# Minibinder substitutions against the exodeoxyribonuclease VII large subunit

The target was the exodeoxyribonuclease VII large subunit from Verrucomicrobiales, possibly a single domain of it.

Target sequence: MDLFSRPKTPEEKTLSVTQLLRRMKNLLEVQVGEVWIEGEVSNLKKQGSGHWYFSLKDEGAQIQCAMFGARKRQGAEALEDGAKVRIFAEASVYEARGQLQVIVQKGGARWHG

Starting binder: PPSPRERVFNEMTEIYESLRRRGGVSSGTYQILDFLIAAMARQSSGDPELSRRFRELREKLRELQ

Structure prediction before any mutation:
């Protein structure tokens, strides 16, 4: 019997919380990667560090966004509370809280006809 | 052999089973998995059967809340 090809037992499949979060983070980073997301900016906070945090929302959901070194990034000037924007962001996990987070690379105003 | 996306489906099924054995899912973990499964279903639109399997997994995850 080849042990390396057999189905795993329940004990072999049990994940710690840390292992679970790291697996989900890796799947997000590898399989989803960077995406364009659109929505309305809310609760924009500009920290003294130069890092900005905000929510991006629509009628059905909201996600937490972090933009590191925001003043140096393309499109940062379009980000203000109430603005309807498109952001280019990496989907990730904030491991300390086990939460979905997107890391914003660049932004811009949402285009409309 | 399973395609790359089928391998992701299998891995996500293992994660789901781990949560089911624990008896539930935290809201943070739920949000992460729901986002990920929805993204995989959209990326699998060229394979309707696999896309359906991702959507079914998403519904099973909702039942753990």
């Amino acid at each position: 019997m080849d042990l390396f090809s057999r189905p795993k037992t329940p004990e072999e499949k049990t994940l710690s919380v840390t292992q679970l979060l790291r697996r989900m983070k890796n799947l997000l980073e590898v399989q989803v990667g960077e995406v364009w997301i659109e929505g309305e900016v809310s609760n924009l906070k500009k920290q003294g560090s130069g890092h900005w945090y905000f929510s991006l929302k629509d009628e059905g959901a909201q996600i937490q966004c972090a933009m590191f070194g925001a003043r140096k990034r393309q499109g940062a000037e379009a980000l203000e509370d109430g603005a309807k924007v498109r952001i280019f962001a990496e989907a990730s996990v904030y491991e300390a809280r086990g939460q979905l987070q997107v890391i914003v690379q660049k932004g811009g105003a949402r285009w409309h006809g | 052999p399973p395609s790359p996306r089928e391998r992701v489906f299998n891995e996500m099924t293992e994660i789901y089973e781990s949560l089911r054995r624990r008896g539930g899912v935290s809201s943070g973990t739920y949000q992460i998995l729901d986002f990920l499964i929805a993204a995989m279903a959209r990326q699998s639109s060229g394979d309707p059967e696999l896309s359906r399997r991702f959507r079914e997994l998403r519904e099973k995850l909702r039942e753990l809340q």

All structures and effects described here were computed, not measured, and real binding may differ.

## Polar side chains at the interface

The first variant, Q to E at position 31 of the binder, came out far behind the starting design in the prediction. The binder's Q31 had hydrogen-bonded to the backbone of target Q62 and rested against target L100, whereas the variant could not be placed reliably. Glutamate lacks the amide's hydrogen-bond donor, and a charge may be costly beside a leucine.

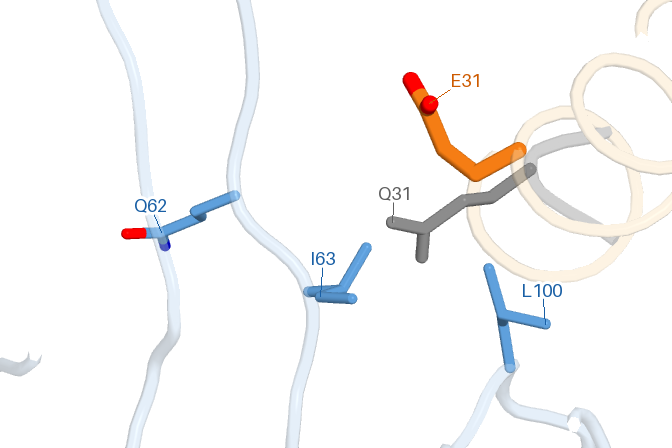
Q to E at position 31, overlaid on the earlier design's pose near target Q62, I63 and L100, with the old side chain gray, the new one orange and target residues blue. Here and below, any dashes link polar atoms that lie close in one sampled model; some don't hold up in repeat predictions, and the text doesn't count them.

Q to F at position 31 with I to M at position 32 was predicted to destabilize the complex severely. No dependable binding mode emerged. Phenylalanine cannot make the glutamine's hydrogen bond, and I32 had sat among target M24, V93, Q99 and L100, so either substitution could have been responsible.

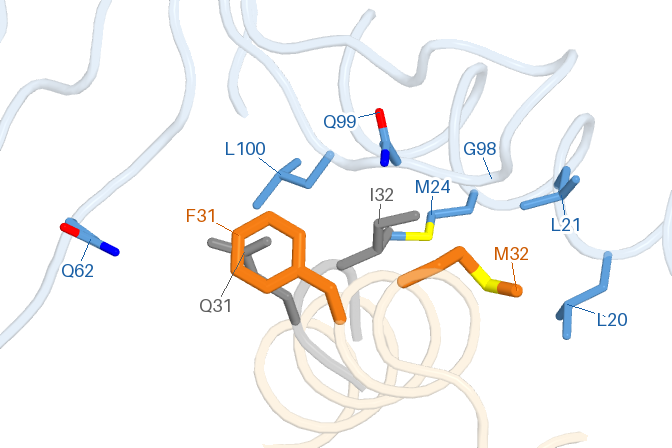
Q to F at position 31 and I to M at position 32, with target residues including M24, Q62 and L100.

With E to R at position 11, R to M at position 21 and Q to D at position 43, the modelled interaction got much weaker. E11 had lain against target L27, while R21 and Q43 had hydrogen-bonded to the backbone of target K13 and Q31, respectively. The variant's placement was too uncertain to show which mattered.

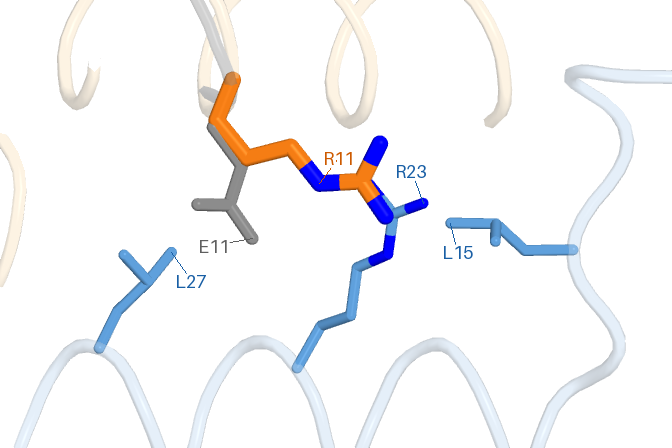
E to R at position 11, overlaid on the earlier design's pose near target L15, R23 and L27.

## The rim and the outer surface

R to I at position 22, Q to K at position 43 and R to E at position 55 came out ahead in the prediction, and this variant became the template, the design on which further substitutions were made. K43 leaned on target Q31 instead of bonding to its backbone. R22 had only grazed target V17 and L20, and neither I22 nor E55 made a lasting contact, so the interface did not explain the gain.

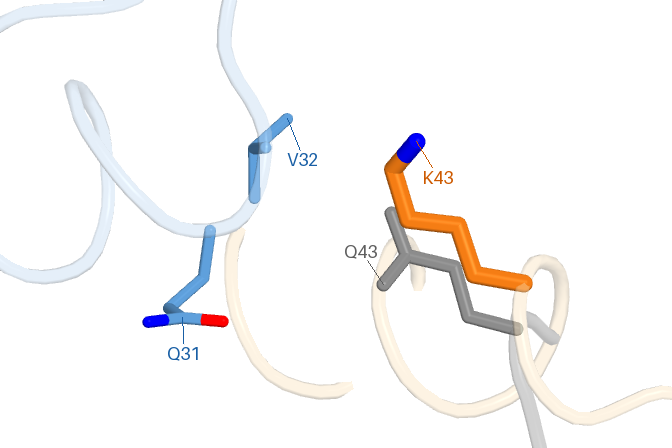
Q to K at position 43, beside target Q31 and V32.

R to K at position 20 with E to A at position 59 was expected to give a stronger binder, and both were carried forward. Neither position engaged the target before or after. Elsewhere, target M24 lost the binder's T29 and gained its I15. Any benefit was presumably indirect, perhaps through alanine's preference for helices.

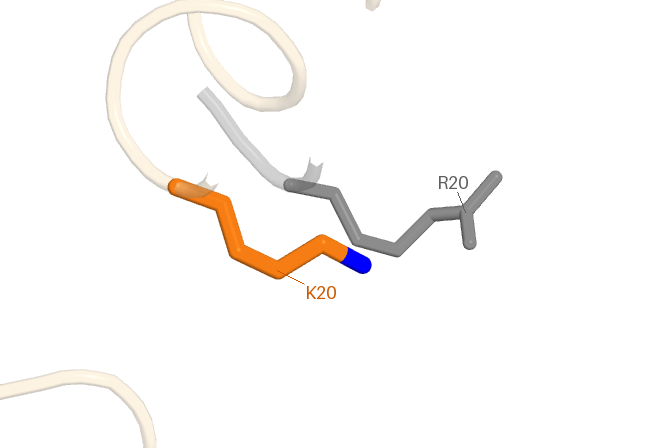
R to K at position 20, with no target residue close enough to draw.

## Around the target's L27 and L28

The combination of E to L at position 11, F to L at position 35 and L to I at position 36 was computed to be highly unfavorable. In the template, E11 met target L27, F35 reached L28, A91 and L100, and L36 covered M24, L27 and L28. The variant found no convincing position. Since all the new residues were hydrophobic, hydrophobicity alone was apparently not enough.

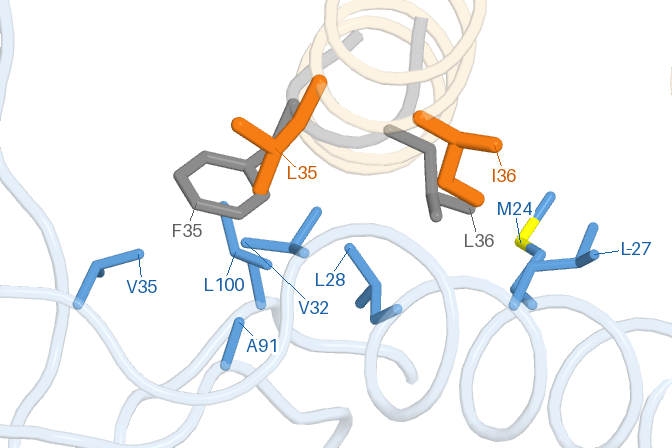
F to L at position 35 and L to I at position 36, with target residues including M24, L27, L28, A91 and L100.

V to F at position 8 fell far behind the template in the prediction. The valine, on the first helix, had fitted against target Q31, and with phenylalanine the docking became uncertain. The ring may simply have been too large for this spot.

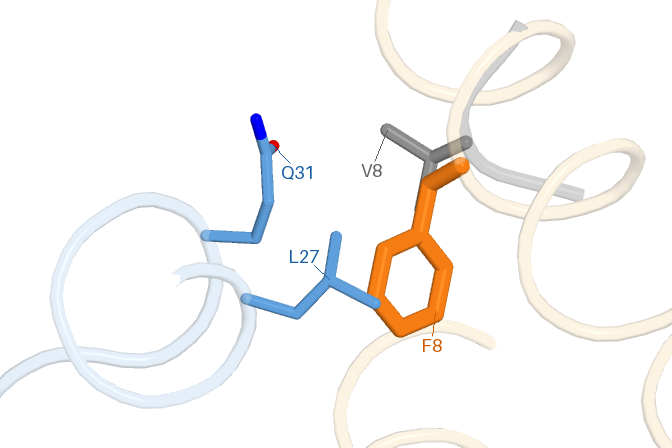
V to F at position 8, overlaid on the earlier design's pose near target L27 and Q31.

A much weaker binder was expected from E to Q at position 11, S to I at position 18 and I to V at position 32. Q11 only brushed target L27, and the binder's L33 lost target M24. Yet I18 settled against target L15, which the serine had merely skimmed, and V32 kept all the isoleucine's partners. Looser packing was plausible, but these contacts hardly accounted for so large a drop.

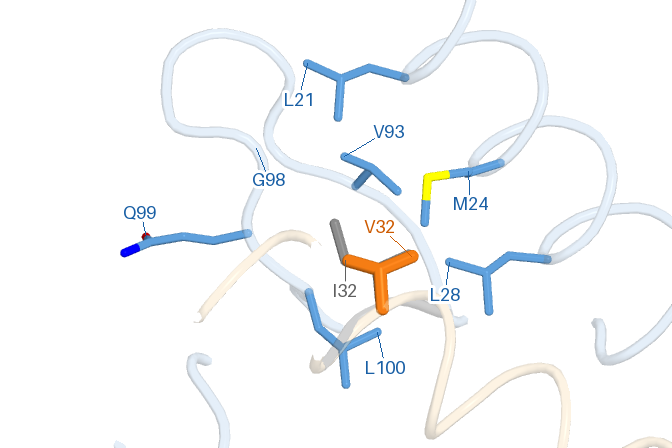
I to V at position 32, with target residues including M24, V93, Q99 and L100.

G to Y at position 28, F to V at position 35 and L to V at position 36 were together predicted to destabilize the complex. Where the glycine had just approached target G98, Y28 lay against Q99 and hydrogen-bonded to it. However, V35 gave up target A91 and L100 while picking up V32, and the binder's V36 no longer reached target M24. The shorter side chains probably cost more than the tyrosine added.

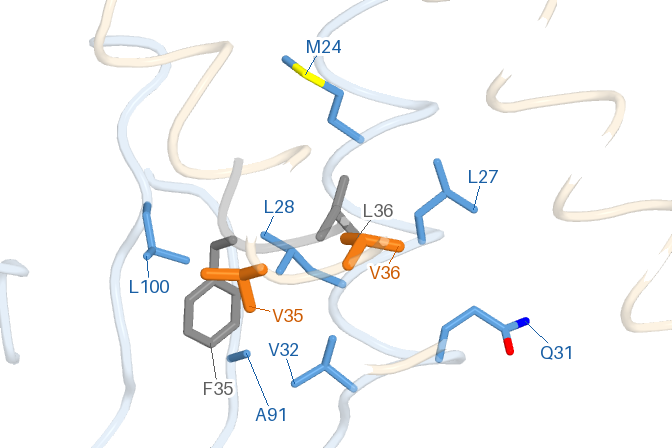
F to V at position 35 and L to V at position 36, with target residues including M24, L28, A91 and L100.

R to E at position 21 with L to K at position 36 made the modelled interaction far weaker and left its geometry unresolved. R21 had no persistent target contact in this template. The likelier cause was therefore the lysine, which brought a charge to where L36 had covered target M24, L27 and L28.

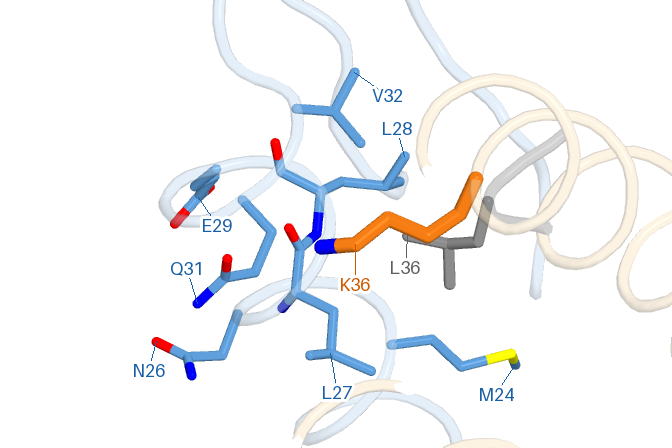
L to K at position 36, overlaid on the earlier design's pose near target residues including M24, L27 and L28.

## The edges of the hydrophobic patch

I to M at position 22, V to L at position 25 and A to E at position 41 came out about level in the prediction, and the template was retained. M22 rested on target L20, which the isoleucine had only grazed, and K43 formed a hydrogen bond to the backbone of target Q31. Positions 25 and 41 stayed clear of the target. The added contacts brought no evident benefit.

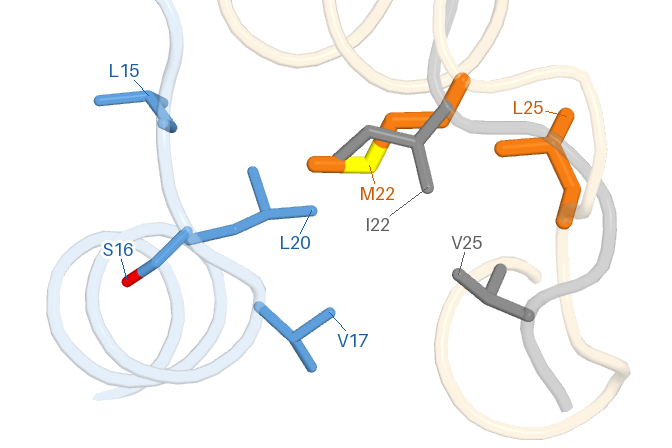
I to M at position 22 and V to L at position 25, near target L15, S16, V17 and L20.

E to D at position 14, L to K at position 36 and A to K at position 39 were computed to be very unfavorable. No trustworthy complex was obtained. The shorter aspartate may have strained E14's salt bridge with target R23, while the lysines put charges on the leucine patch and at A39's contact with target V32. Both variants containing K36 had now fared badly, though neither isolated it.

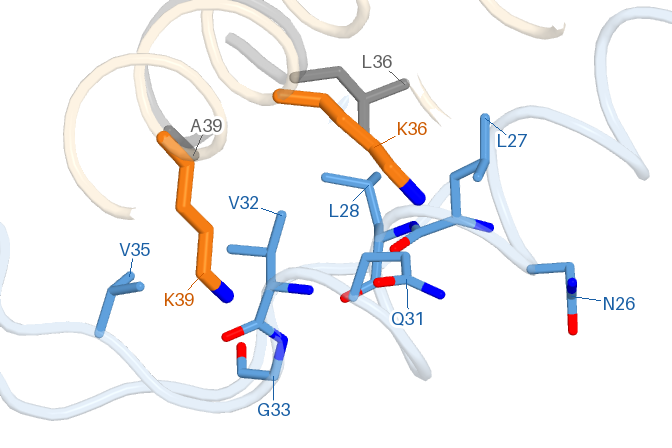
L to K at position 36 and A to K at position 39, overlaid on the earlier design's pose near target residues including L27, L28 and V32.

The modelled interaction got weaker with E to Q at position 11, F to Y at position 35 and A to W at position 39. W39 kept the contact with target V32 and added a hydrogen bond to the backbone of target Q31. But Q11 again loosened from target L27, and Y35 held L28 while losing A91 and L100. The tyrosine's hydroxyl may have suited that nonpolar recess poorly.

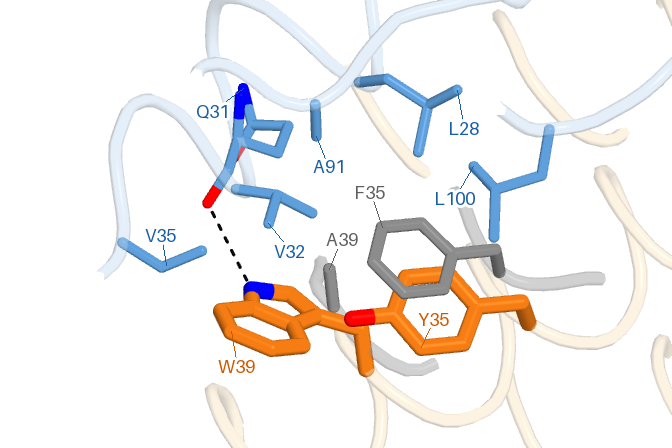
F to Y at position 35 and A to W at position 39, with target residues including L28, V32, A91 and L100.

E to R at position 11, this time alone, was predicted to destabilize the complex greatly. E11 had lain along target L27, and the arginine variant had no well-defined placement. Repulsion from the nearby target R23 was one possible reason. This substitution might also have sufficed to undo the earlier variant that contained it.

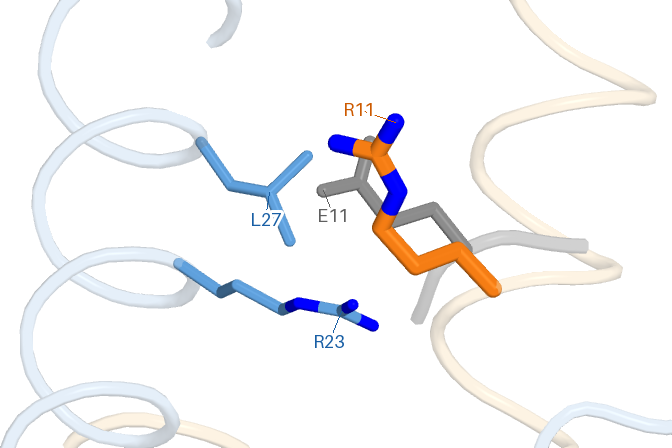
E to R at position 11, near target R23 and L27.

Q to Y at position 31 was expected to make a far weaker binder. In this template the glutamine made only glancing contact with target Q62, and the tyrosine did little more with A61 and Q62. Further along the helix, L33, F35 and A39 lost target M24, A91 and V32, respectively. The ring may have unseated the helix, and all the variants at this position pointed to a preference for a neutral, moderately sized side chain.

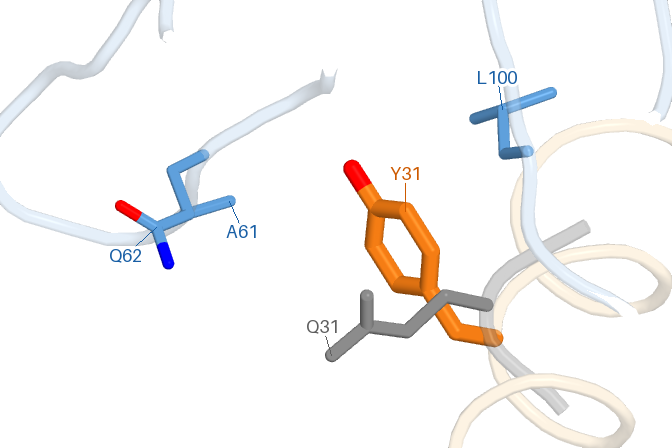
Q to Y at position 31, near target A61, Q62 and L100.

## Along the first two helices

M to I at position 12 was computed to be favorable and entered the template. Both residues made only marginal contact with target L27, so the contacts offered no explanation. The less flexible isoleucine may have steadied the first helix against the rest of the binder.

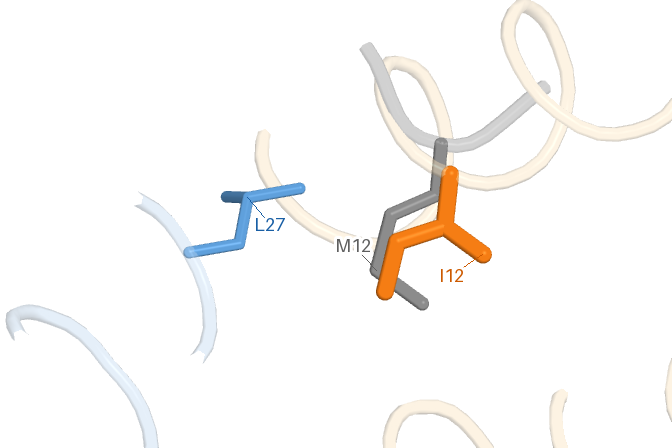
M to I at position 12, near target L27.

S to T at position 3 left the modelled interaction essentially unchanged and was not kept. Neither residue, in the loop at the binder's N-terminus, made a lasting contact with the target.

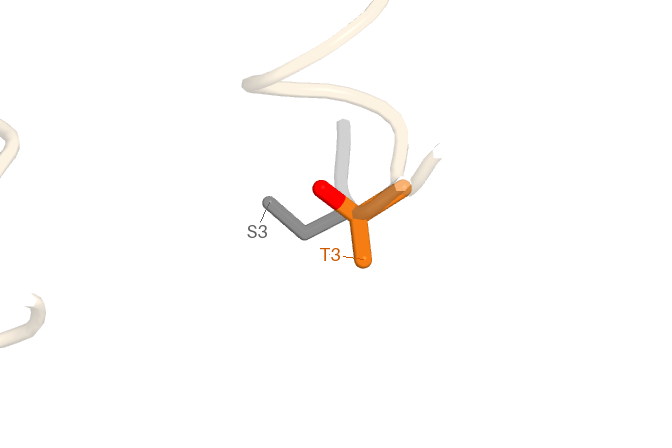
S to T at position 3, with no target residue close enough to draw.

S to P at position 27 was computed to be roughly neutral, and the template stayed as it was. Neither residue engaged the target. Proline was probably tolerated because this position lies at the start of the second helix, where it disrupts little backbone hydrogen bonding.

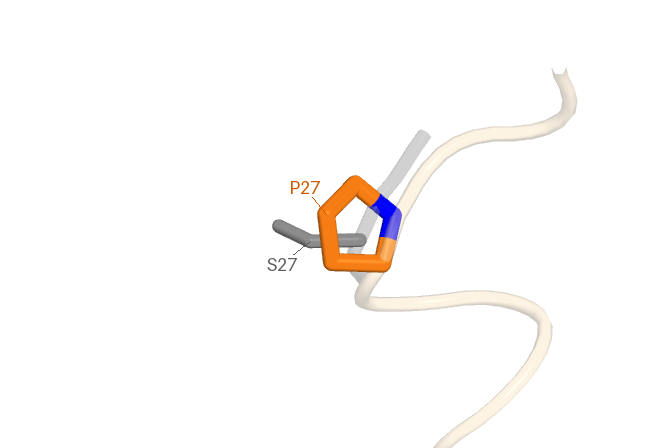
S to P at position 27, with no target residue close enough to draw.

V to F at position 25, L to M at position 33 and L to M at position 36 finished about even with the template in the prediction and were not adopted. F25 lost the valine's faint contact with target V17. M33 still met target M24, and M36 still covered M24, L27 and L28, suggesting that methionine had the length and nonpolar character to stand in for leucine.

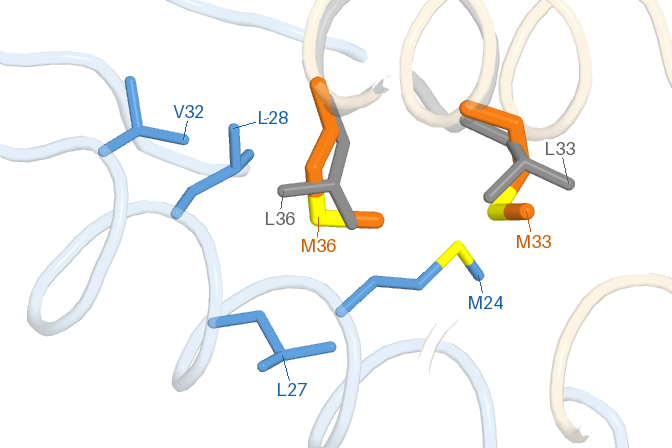
L to M at positions 33 and 36, with target M24, L27, L28 and V32.

## What the target wants from a binder

The best design was the template carrying I12, K20, I22, K43, E55 and A59. It came out far ahead of the start in the prediction, with a confidently modelled interface.

Final binder: PPSPRERVFNEITEIYESLKRIGGVSSGTYQILDFLIAAMARKSSGDPELSRRFEELRAKLRELQ

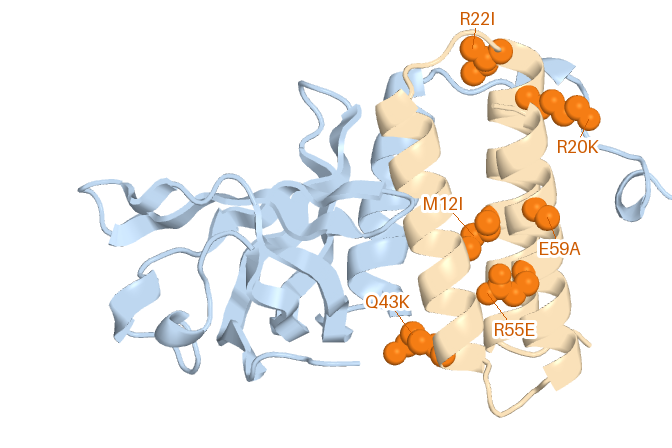
The final complex, with the target pale blue, the binder pale orange and side chains that differ from the start as orange spheres.

The predictions favored a hydrophobic face on the binder's second helix. I32 sat among target M24, V93, Q99 and L100, and F35 reached L28, I37, A91 and L100. L33 met target M24, L36 covered M24, L27 and L28, and the small A39 lay against V32. Methionine appeared acceptable at positions 33 and 36. Variants with smaller or more polar residues at 35, or β-branched or charged ones at 36, all fell behind, though always alongside other substitutions.

On the first helix, I15, S18, L19 and I22 together covered target V17, L20 and M24. Single substitutions gave the clearest guidance. The predictions favored valine over phenylalanine at position 8 and glutamate over arginine at 11. At 31 on the second helix, they favored glutamine, hydrogen-bonded to the backbone of target Q62, over an acid or an aromatic ring.

The computed gains came from peripheral or noncontacting positions, and only I12 could be credited individually. Overall, the predictions favored preserving the fit of the hydrophobic center, keeping charges out of it, and refining the residues around it.